# Fitting a minibinder to a Burkholderiales host attachment protein

How does a small helical protein grip a surface where nonpolar side chains, exposed backbone and charges of both signs lie close together? Covering the nonpolar parts pays, but any polar group that loses its water needs a new partner. That is the problem this site on a host attachment protein from Burkholderiales poses for a 69-residue minibinder.

Target sequence: MKPHWILIANSARARLLQQEHPAQAPSLLKTFEHPASRLRSSELGDDEAGRERSDRGPRATVFEPRLDPHRKEHLHFARELAAALEDGAVRGECASISVFAASPFLGELKQEFGAETQRLLESTHDVDLTHVETPNLDRRLREQG

Starting binder: MSEKEKKTLELLRELDRFWEEVKKKIKEDPNISRYELRRYERYFKEVREKTGVKSEAEEEFEAWLKANQ

Modelled complex:
Amino acid sequence: MKPHWILIANSARARLLQQEHPAQAPSLLKTFEHPASRLRSSELGDDEAGRERSDRGPRATVFEPRLDPHRKEHLHFARELAAALEDGAVRGECASISVFAASPFLGELKQEFGAETQRLLESTHDVDLTHVETPNLDRRLREQG
Amino acid sequence: MSEKEKKTLELLRELDRFWEEVKKKIKEDPNISRYELRRYERYFKEVREKTGVKSEAEEEFEAWLKANQ
Repeated sequence: MKPHWILIANSARARLLQQEHPAQAPSLLKTFEHPASRLRSSELGDDEAGRERSDRGPRATVFEPRLDPHRKEHLHFARELAAALEDGAVRGECASISVFAASPFLGELKQEFGAETQRLLESTHDVDLTHVETPNLDRRLREQG
Repeated sequence: MSEKEKKTLELLRELDRFWEEVKKKIKEDPNISRYELRRYERYFKEVREKTGVKSEAEEEFEAWLKANQ
């Protein structure tokens, strides 16, 4: 039978785990890191101002809202994770998917899921478990509702 | 015995081991999360669909669910 996949993520790092049987502890399949989340604020702020701003005429005093530079990096990471899930789902490498990530990143991640990922998505959980070591995840997953 | 029948028996033996593990976990901590219950229900369903057999283990699990509602 195809395994269950578990994504444990926050905006800076993630682990993809697989579980052959629900009574067995999940095992690590792949790790992800988003190095831009560790950059100094000055580097993250490079795209802060005026990105979409243009002068279109005498009445072009439209104020463009500034993007949080960390949100741009979070969206890039969310797309990477969603693509990894979709690739596996399309290739038939898993039967089902559960996702554990705290909001707002969970919401950003869900916005990026492809059609096959959505079809296999069994559950999502609003919690950041990235600090929990892989051998201890089985117990922590059992505490989730 | 056909190859299909051998795979069916293997799946059912594995299901029995799984159910014994679940019963042990329930005895140690009867507060099973909704995440775990969904995972257990899906596994029983998949074995039933692949084998065409509703196991005694699945019947016991369903009885446990009703008793703990």

Every structure and shift in binding described here comes from a computer's prediction, and none has been measured. Target residues are always labelled as such; all others are the binder's. Each mutant is made from the running best and compared with it, and its changes carry forward only if it comes out ahead.

## Y35L

Y35, on helix 2, rests against target F100, H125 and L141. Can leucine stand in for its ring?

Prediction: The change is predicted to be tolerated, with no clear gain, so Y35 stays. Leucine only grazes target E122, S123, H125 and G145, while R39 gains a hydrogen bond to target Q19. The contacts leave unclear why the lost packing costs so little.

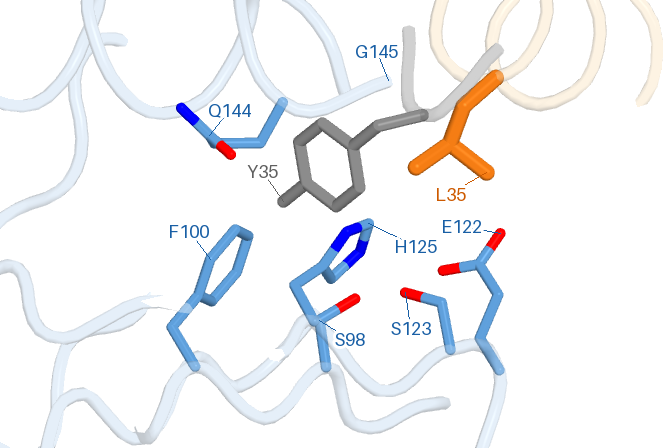
Y35L near target F100, E122 and H125, with the old side chain gray, the new one orange and target residues blue. Dashes in these pictures mark polar contacts in a single prediction; the text follows the consensus of the predictions, so the two can differ.

## E14K+K25R

On helix 1, E14 hydrogen-bonds to target H21, while K25 bonds to the backbone of target A23 and lies against the similarly charged target R142. What follows from reversing one charge and enlarging the other side chain?

Prediction: The pair is predicted to improve binding and becomes the running best. K14 merely brushes target E20 and H21. R25 keeps the backbone bond, packs against target A23 and adds a salt bridge to target D138. Arginine's reach may help, though neither change is tested alone.

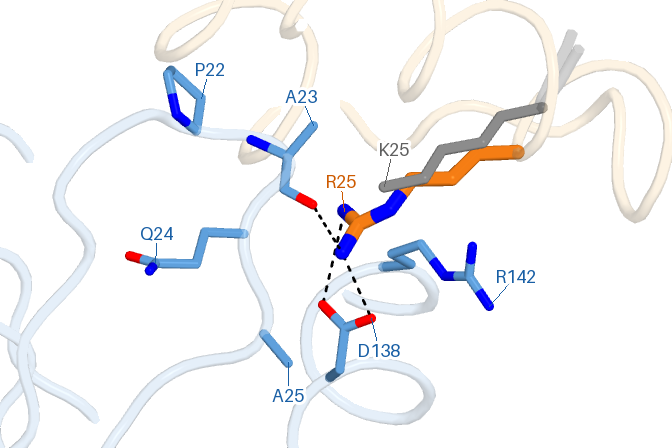
K25R beside target A23, D138 and R142.

## F18M

F18, on helix 1, covers the target loop residues H21, P22 and A23. How does a flexible methionine compare with a rigid ring?

Prediction: Methionine is predicted to boost binding greatly and is carried forward. It touches just target H21 and P22. Elsewhere, R42 gains contact with target S96, and R39 loses its salt bridge to target E122. A pliable chain may fit the loop more comfortably, but the contacts alone do not explain so large a gain.

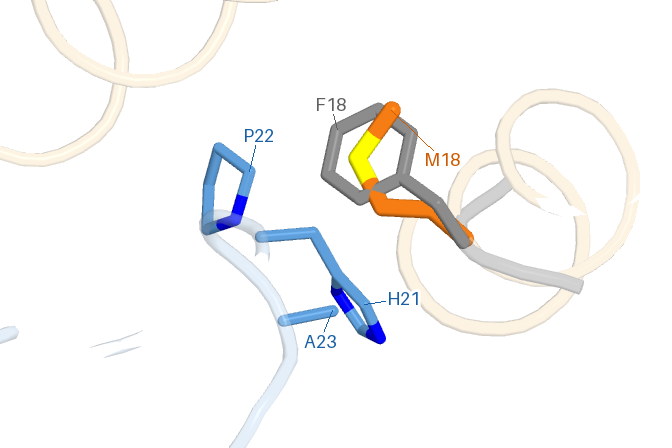
F18M against target H21, P22 and A23.

## R39Y+R42N

On helix 2, R39 touches target H4 and P22 and hydrogen-bonds to target Q19. R42 engages the target's A95 backbone and S96 and forms a salt bridge with target E122. Can neutral residues replace both arginines?

Prediction: This mutant is expected to reduce affinity sharply. It has no reliable placement on the target, so its contacts cannot be read, and either change could be responsible.

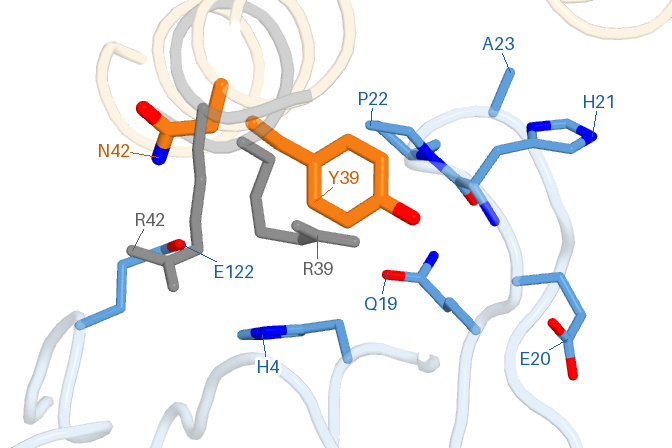
R39Y+R42N laid onto the earlier design's pose, near target H4, Q19, P22 and E122.

## M18Q+R39H

M18 lies against target H21 and P22, and R39 reaches target H4, Q19 and P22. What happens with a polar amide at 18 and a shorter histidine at 39?

Prediction: Together they are predicted to be severely damaging, and the bound arrangement is again uncertain. Both mutants lacking R39 fare poorly, which hints that its length or charge matters, although each carries a second change.

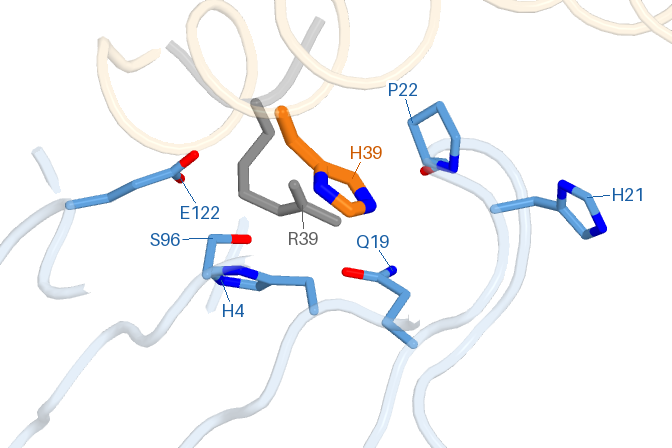
R39H with target H4, Q19, P22 and E122.

## R42N+E46S

R42 meets the target's A95 backbone, S96 and E122, while E46, one turn along helix 2, touches target M1. What if both become smaller and uncharged?

Prediction: The combination is expected to enhance affinity and is the new running best. N42 hydrogen-bonds to target E122, S46 still touches target M1, and R39 regains its salt bridge to target E122. Perhaps removing one arginine frees that carboxylate for the other. R42N is evidently acceptable in this setting, which casts more suspicion on R39Y in the earlier pair.

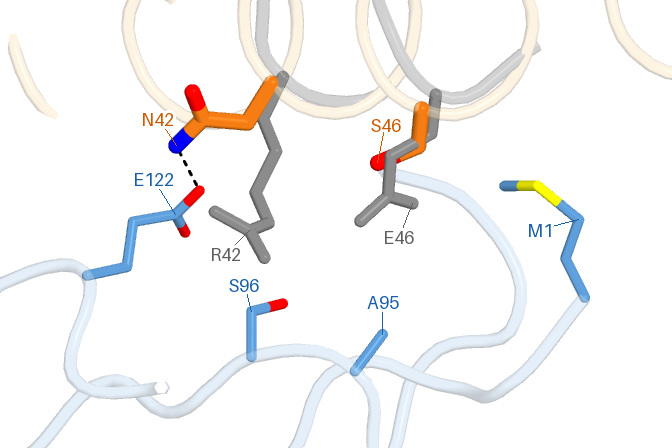
R42N+E46S with target M1, A95, S96 and E122.

## K14S+N42R

K14 now rests on target H21, and N42 hydrogen-bonds to target E122. Does it pay to shorten the first and offer that glutamate an arginine again?

Prediction: These changes are predicted to diminish binding greatly. R42 does form the salt bridge, but S14 scarcely reaches target H21, and Y35 loses a backbone hydrogen bond to target Q144. The binder may sit differently as a result, though the two effects cannot be separated.

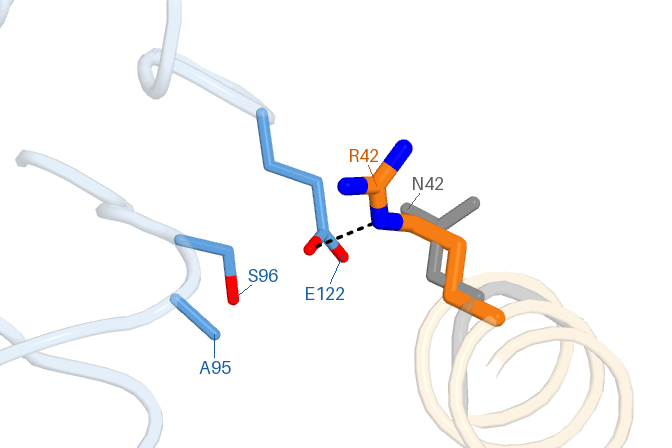
N42R near target A95, S96 and E122.

## Y40V+Y43M

On helix 2, Y40 leans on target P22, and Y43 spans target M1, H21 and P22. Can nonaromatic side chains do the same work?

Prediction: A large reduction in affinity is expected. V40 and M43 each touch only target P22. M18 trades target P22 for target M1, while K14 and E21 lose target H21 and A23, respectively. One or both rings probably help seat the two helices around this loop.

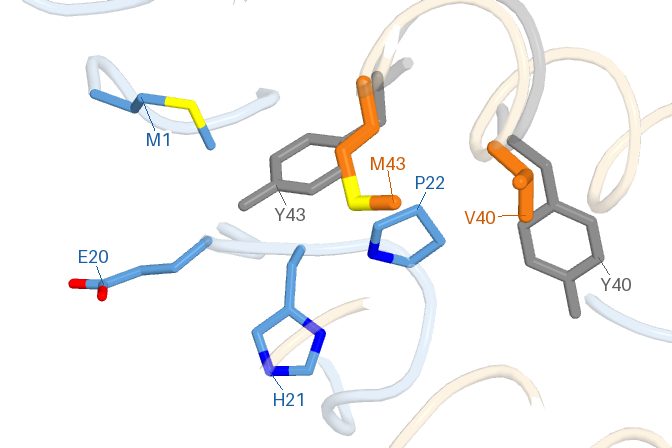
Y40V+Y43M around target M1, H21 and P22.

## E36Q+V47E

E36 forms a salt bridge with target R142, and V47, farther along helix 2, contacts target M1. What comes of moving the negative charge from 36 to 47?

Prediction: The move is predicted to impair binding. Q36 still touches target R142 and gains a hydrogen bond to the backbone of target P22, but the salt bridge is gone, and E47 hardly meets target M1. The new bond plausibly fails to repay the lost charge pairing and nonpolar contact.

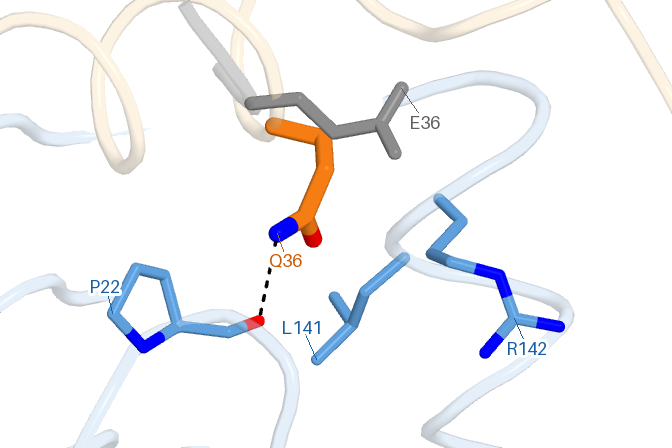
E36Q among target P22, L141 and R142.

## R34K

R34, at the start of helix 2, touches the target's last residue, G145. Does the kind of positive side chain matter here?

Prediction: Lysine is predicted to be neutral for binding, and R34 remains. K34 makes the same contact, suggesting that arginine's guanidinium group is not required.

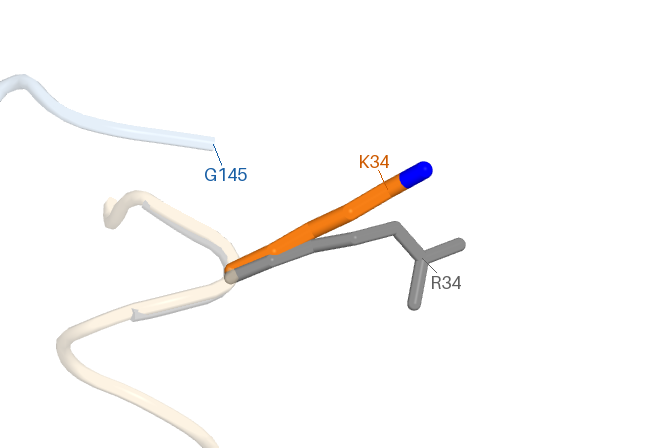
R34K next to target G145.

## E59R

E59 sits on helix 3 and has no lasting contact with the target. What does reversing its charge do?

Prediction: Affinity is expected to stay about the same, so E59 is retained. Arginine finds no regular partner on the target either, presumably because the position lies away from the interface.

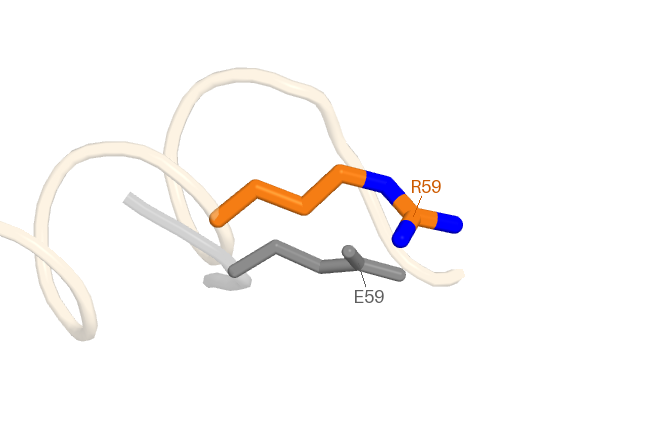
E59R, with no target residue near enough to draw.

## E36F+Y43F

E36 pairs with target R142, and Y43 covers target M1, H21 and P22. How does phenylalanine serve at both positions?

Prediction: This pair is predicted to impair binding severely. F43 keeps the tyrosine's packing partners, and F36 lies against target R142 without a salt bridge. Y35 also loses its hold on target Q144. As with E36Q, the missing charge is a likely contributor, but a role for the Y43 hydroxyl cannot be excluded.

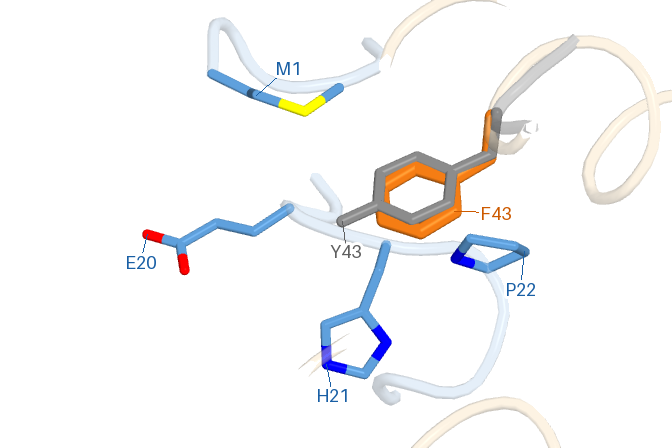
Y43F beside target M1, H21 and P22.

## M18I+R25E

M18 touches target H21 and P22. R25 bonds to the backbone of target A23 while sitting close to the positive target R142. What about a branched residue at 18 and an opposite charge at 25?

Prediction: The mutant is predicted to be highly damaging. E25 forms a salt bridge with target R142 but gives up target A23, and I18 retains only target H21. Contact with this loop may be worth more than relieving a like-charge pairing.

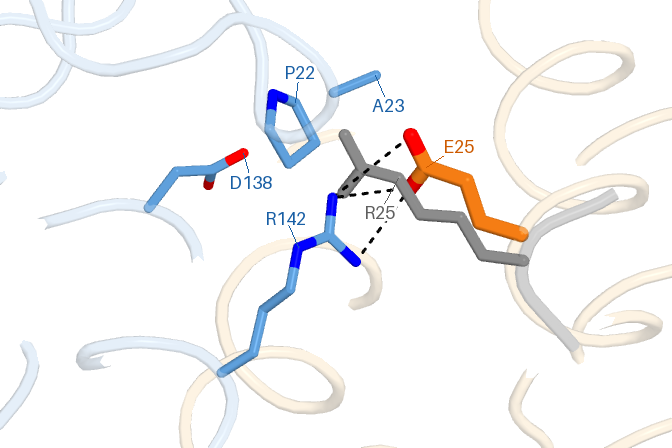
R25E with target P22, A23, D138 and R142.

## N42Q+K50I

N42 hydrogen-bonds to target E122, and K50, late in helix 2, touches target M1. How do a longer amide and a nonpolar neighbour for that methionine fare?

Prediction: They are expected to reduce affinity. Both new residues keep their partners, but Q42 lacks the hydrogen bond, and R25 loses target A23, even as Y40 gains a bond to target R142. Asparagine's length may suit position 42, though K50I could also contribute.

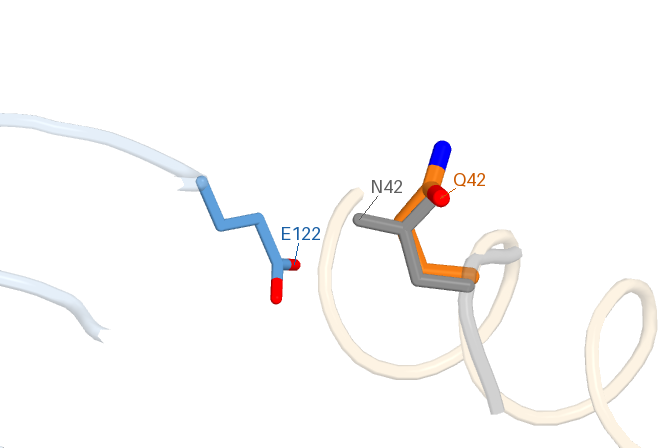
N42Q facing target E122.

## E36D+R39N

E36 forms a salt bridge with target R142. R39 forms another with target E122 and also meets target H4, Q19 and P22. Are shorter polar side chains enough?

Prediction: Shortening both is predicted to diminish binding drastically. No dependable bound structure emerges, so lost reach is only an inference, though it agrees with the other R39 replacements.

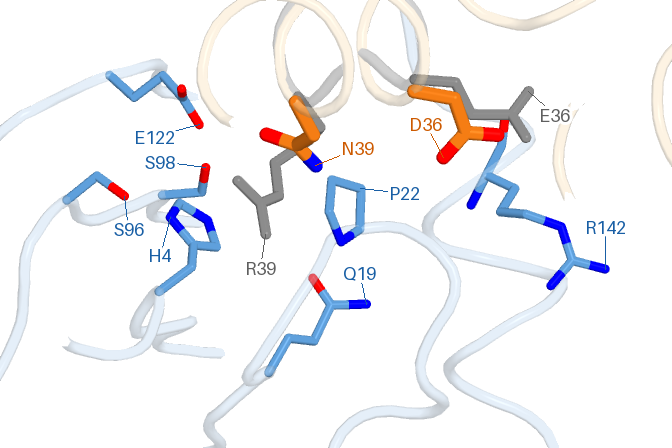
E36D+R39N laid onto the earlier design's pose, near target Q19, P22, E122 and R142.

## R25L+S46A

R25 lies against target A23 and R142 and bonds to the former's backbone, while S46 touches target M1. What if both become nonpolar?

Prediction: This is expected to reduce affinity substantially. A46 still meets target M1, but L25 makes no persistent contact. L11 loses target M1, and K14 and M18 lose target H21. Leucine's side chain, like glutamate's, cannot donate the backbone hydrogen bond, which may loosen helix 1.

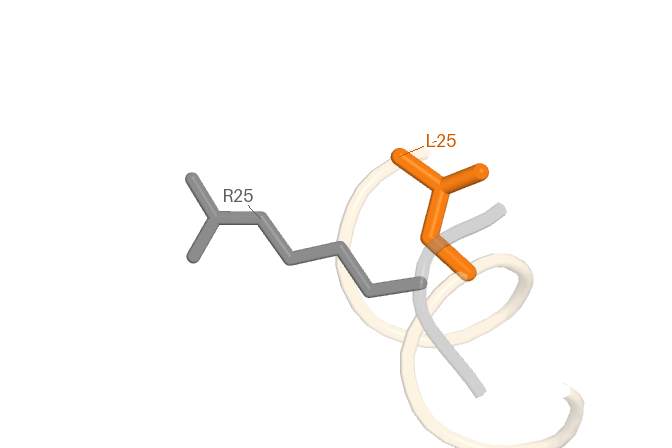
R25L, with the old binder laid onto the new pose and no target residue near enough to draw.

## V53I

V53 lies in a binder loop and makes no consistent target contact. Does one extra carbon matter?

Prediction: Isoleucine is predicted to be tolerated without benefit, and V53 stays. I53 does not engage the target either, which probably explains the result.

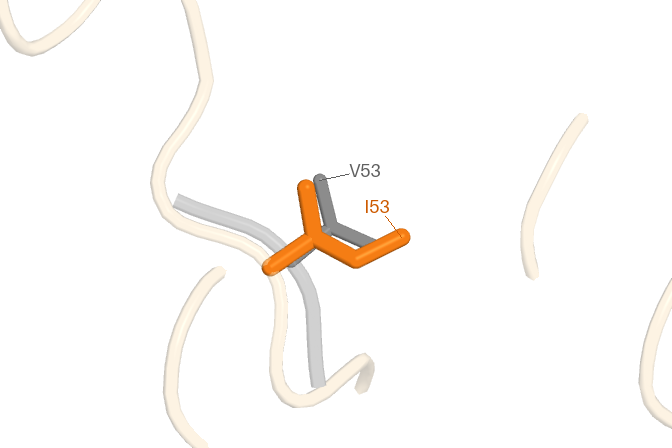
V53I, with no target residue within drawing range.

## What this target wants from a binder

The best design overall carries E14K+F18M+K25R+R42N+E46S, a set predicted to improve binding greatly over the start, and its interface is modelled with confidence.

Final binder: MSEKEKKTLELLRKLDRMWEEVKKRIKEDPNISRYELRRYENYFKSVREKTGVKSEAEEEFEAWLKANQ

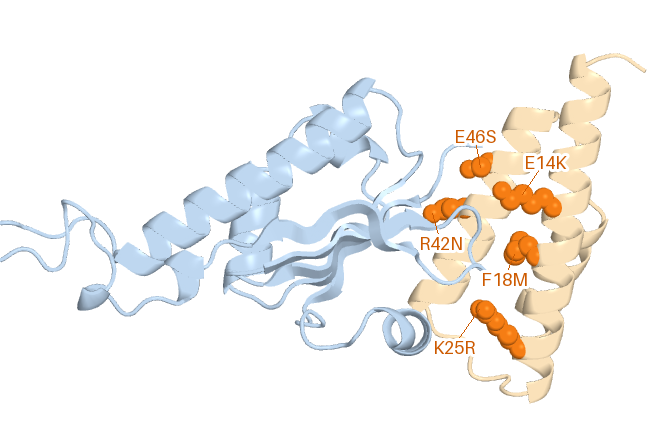
The final complex, with the target pale blue, the binder pale orange and side chains that differ from the start as orange spheres.

The predictions favor close packing around the target's M1 and its H21, P22 and A23 loop. Flexible methionine at binder position 18 is the only gain traced to a single change. Tyrosines at 40 and 43 share this patch, and arginine at 25 donates a hydrogen bond to the loop's backbone.

On helix 2, they favor glutamate at 36 for target R142, a long positive arginine at 39 for target Q19 and E122, and a short neutral asparagine at 42, accompanied by serine at 46. These preferences, like those at 25, 40 and 43, come from paired changes and are less certain individually. Positions 34, 35, 53 and 59 each tolerate the one replacement tried.

The predictions argue against replacing R39, removing the charge at 36, dropping both rings at 40 and 43, or giving up the donor at 25. They also warn against judging a change by one new salt bridge: the mutants that add one through R42 or E25 lose contacts elsewhere and are predicted to bind much more weakly.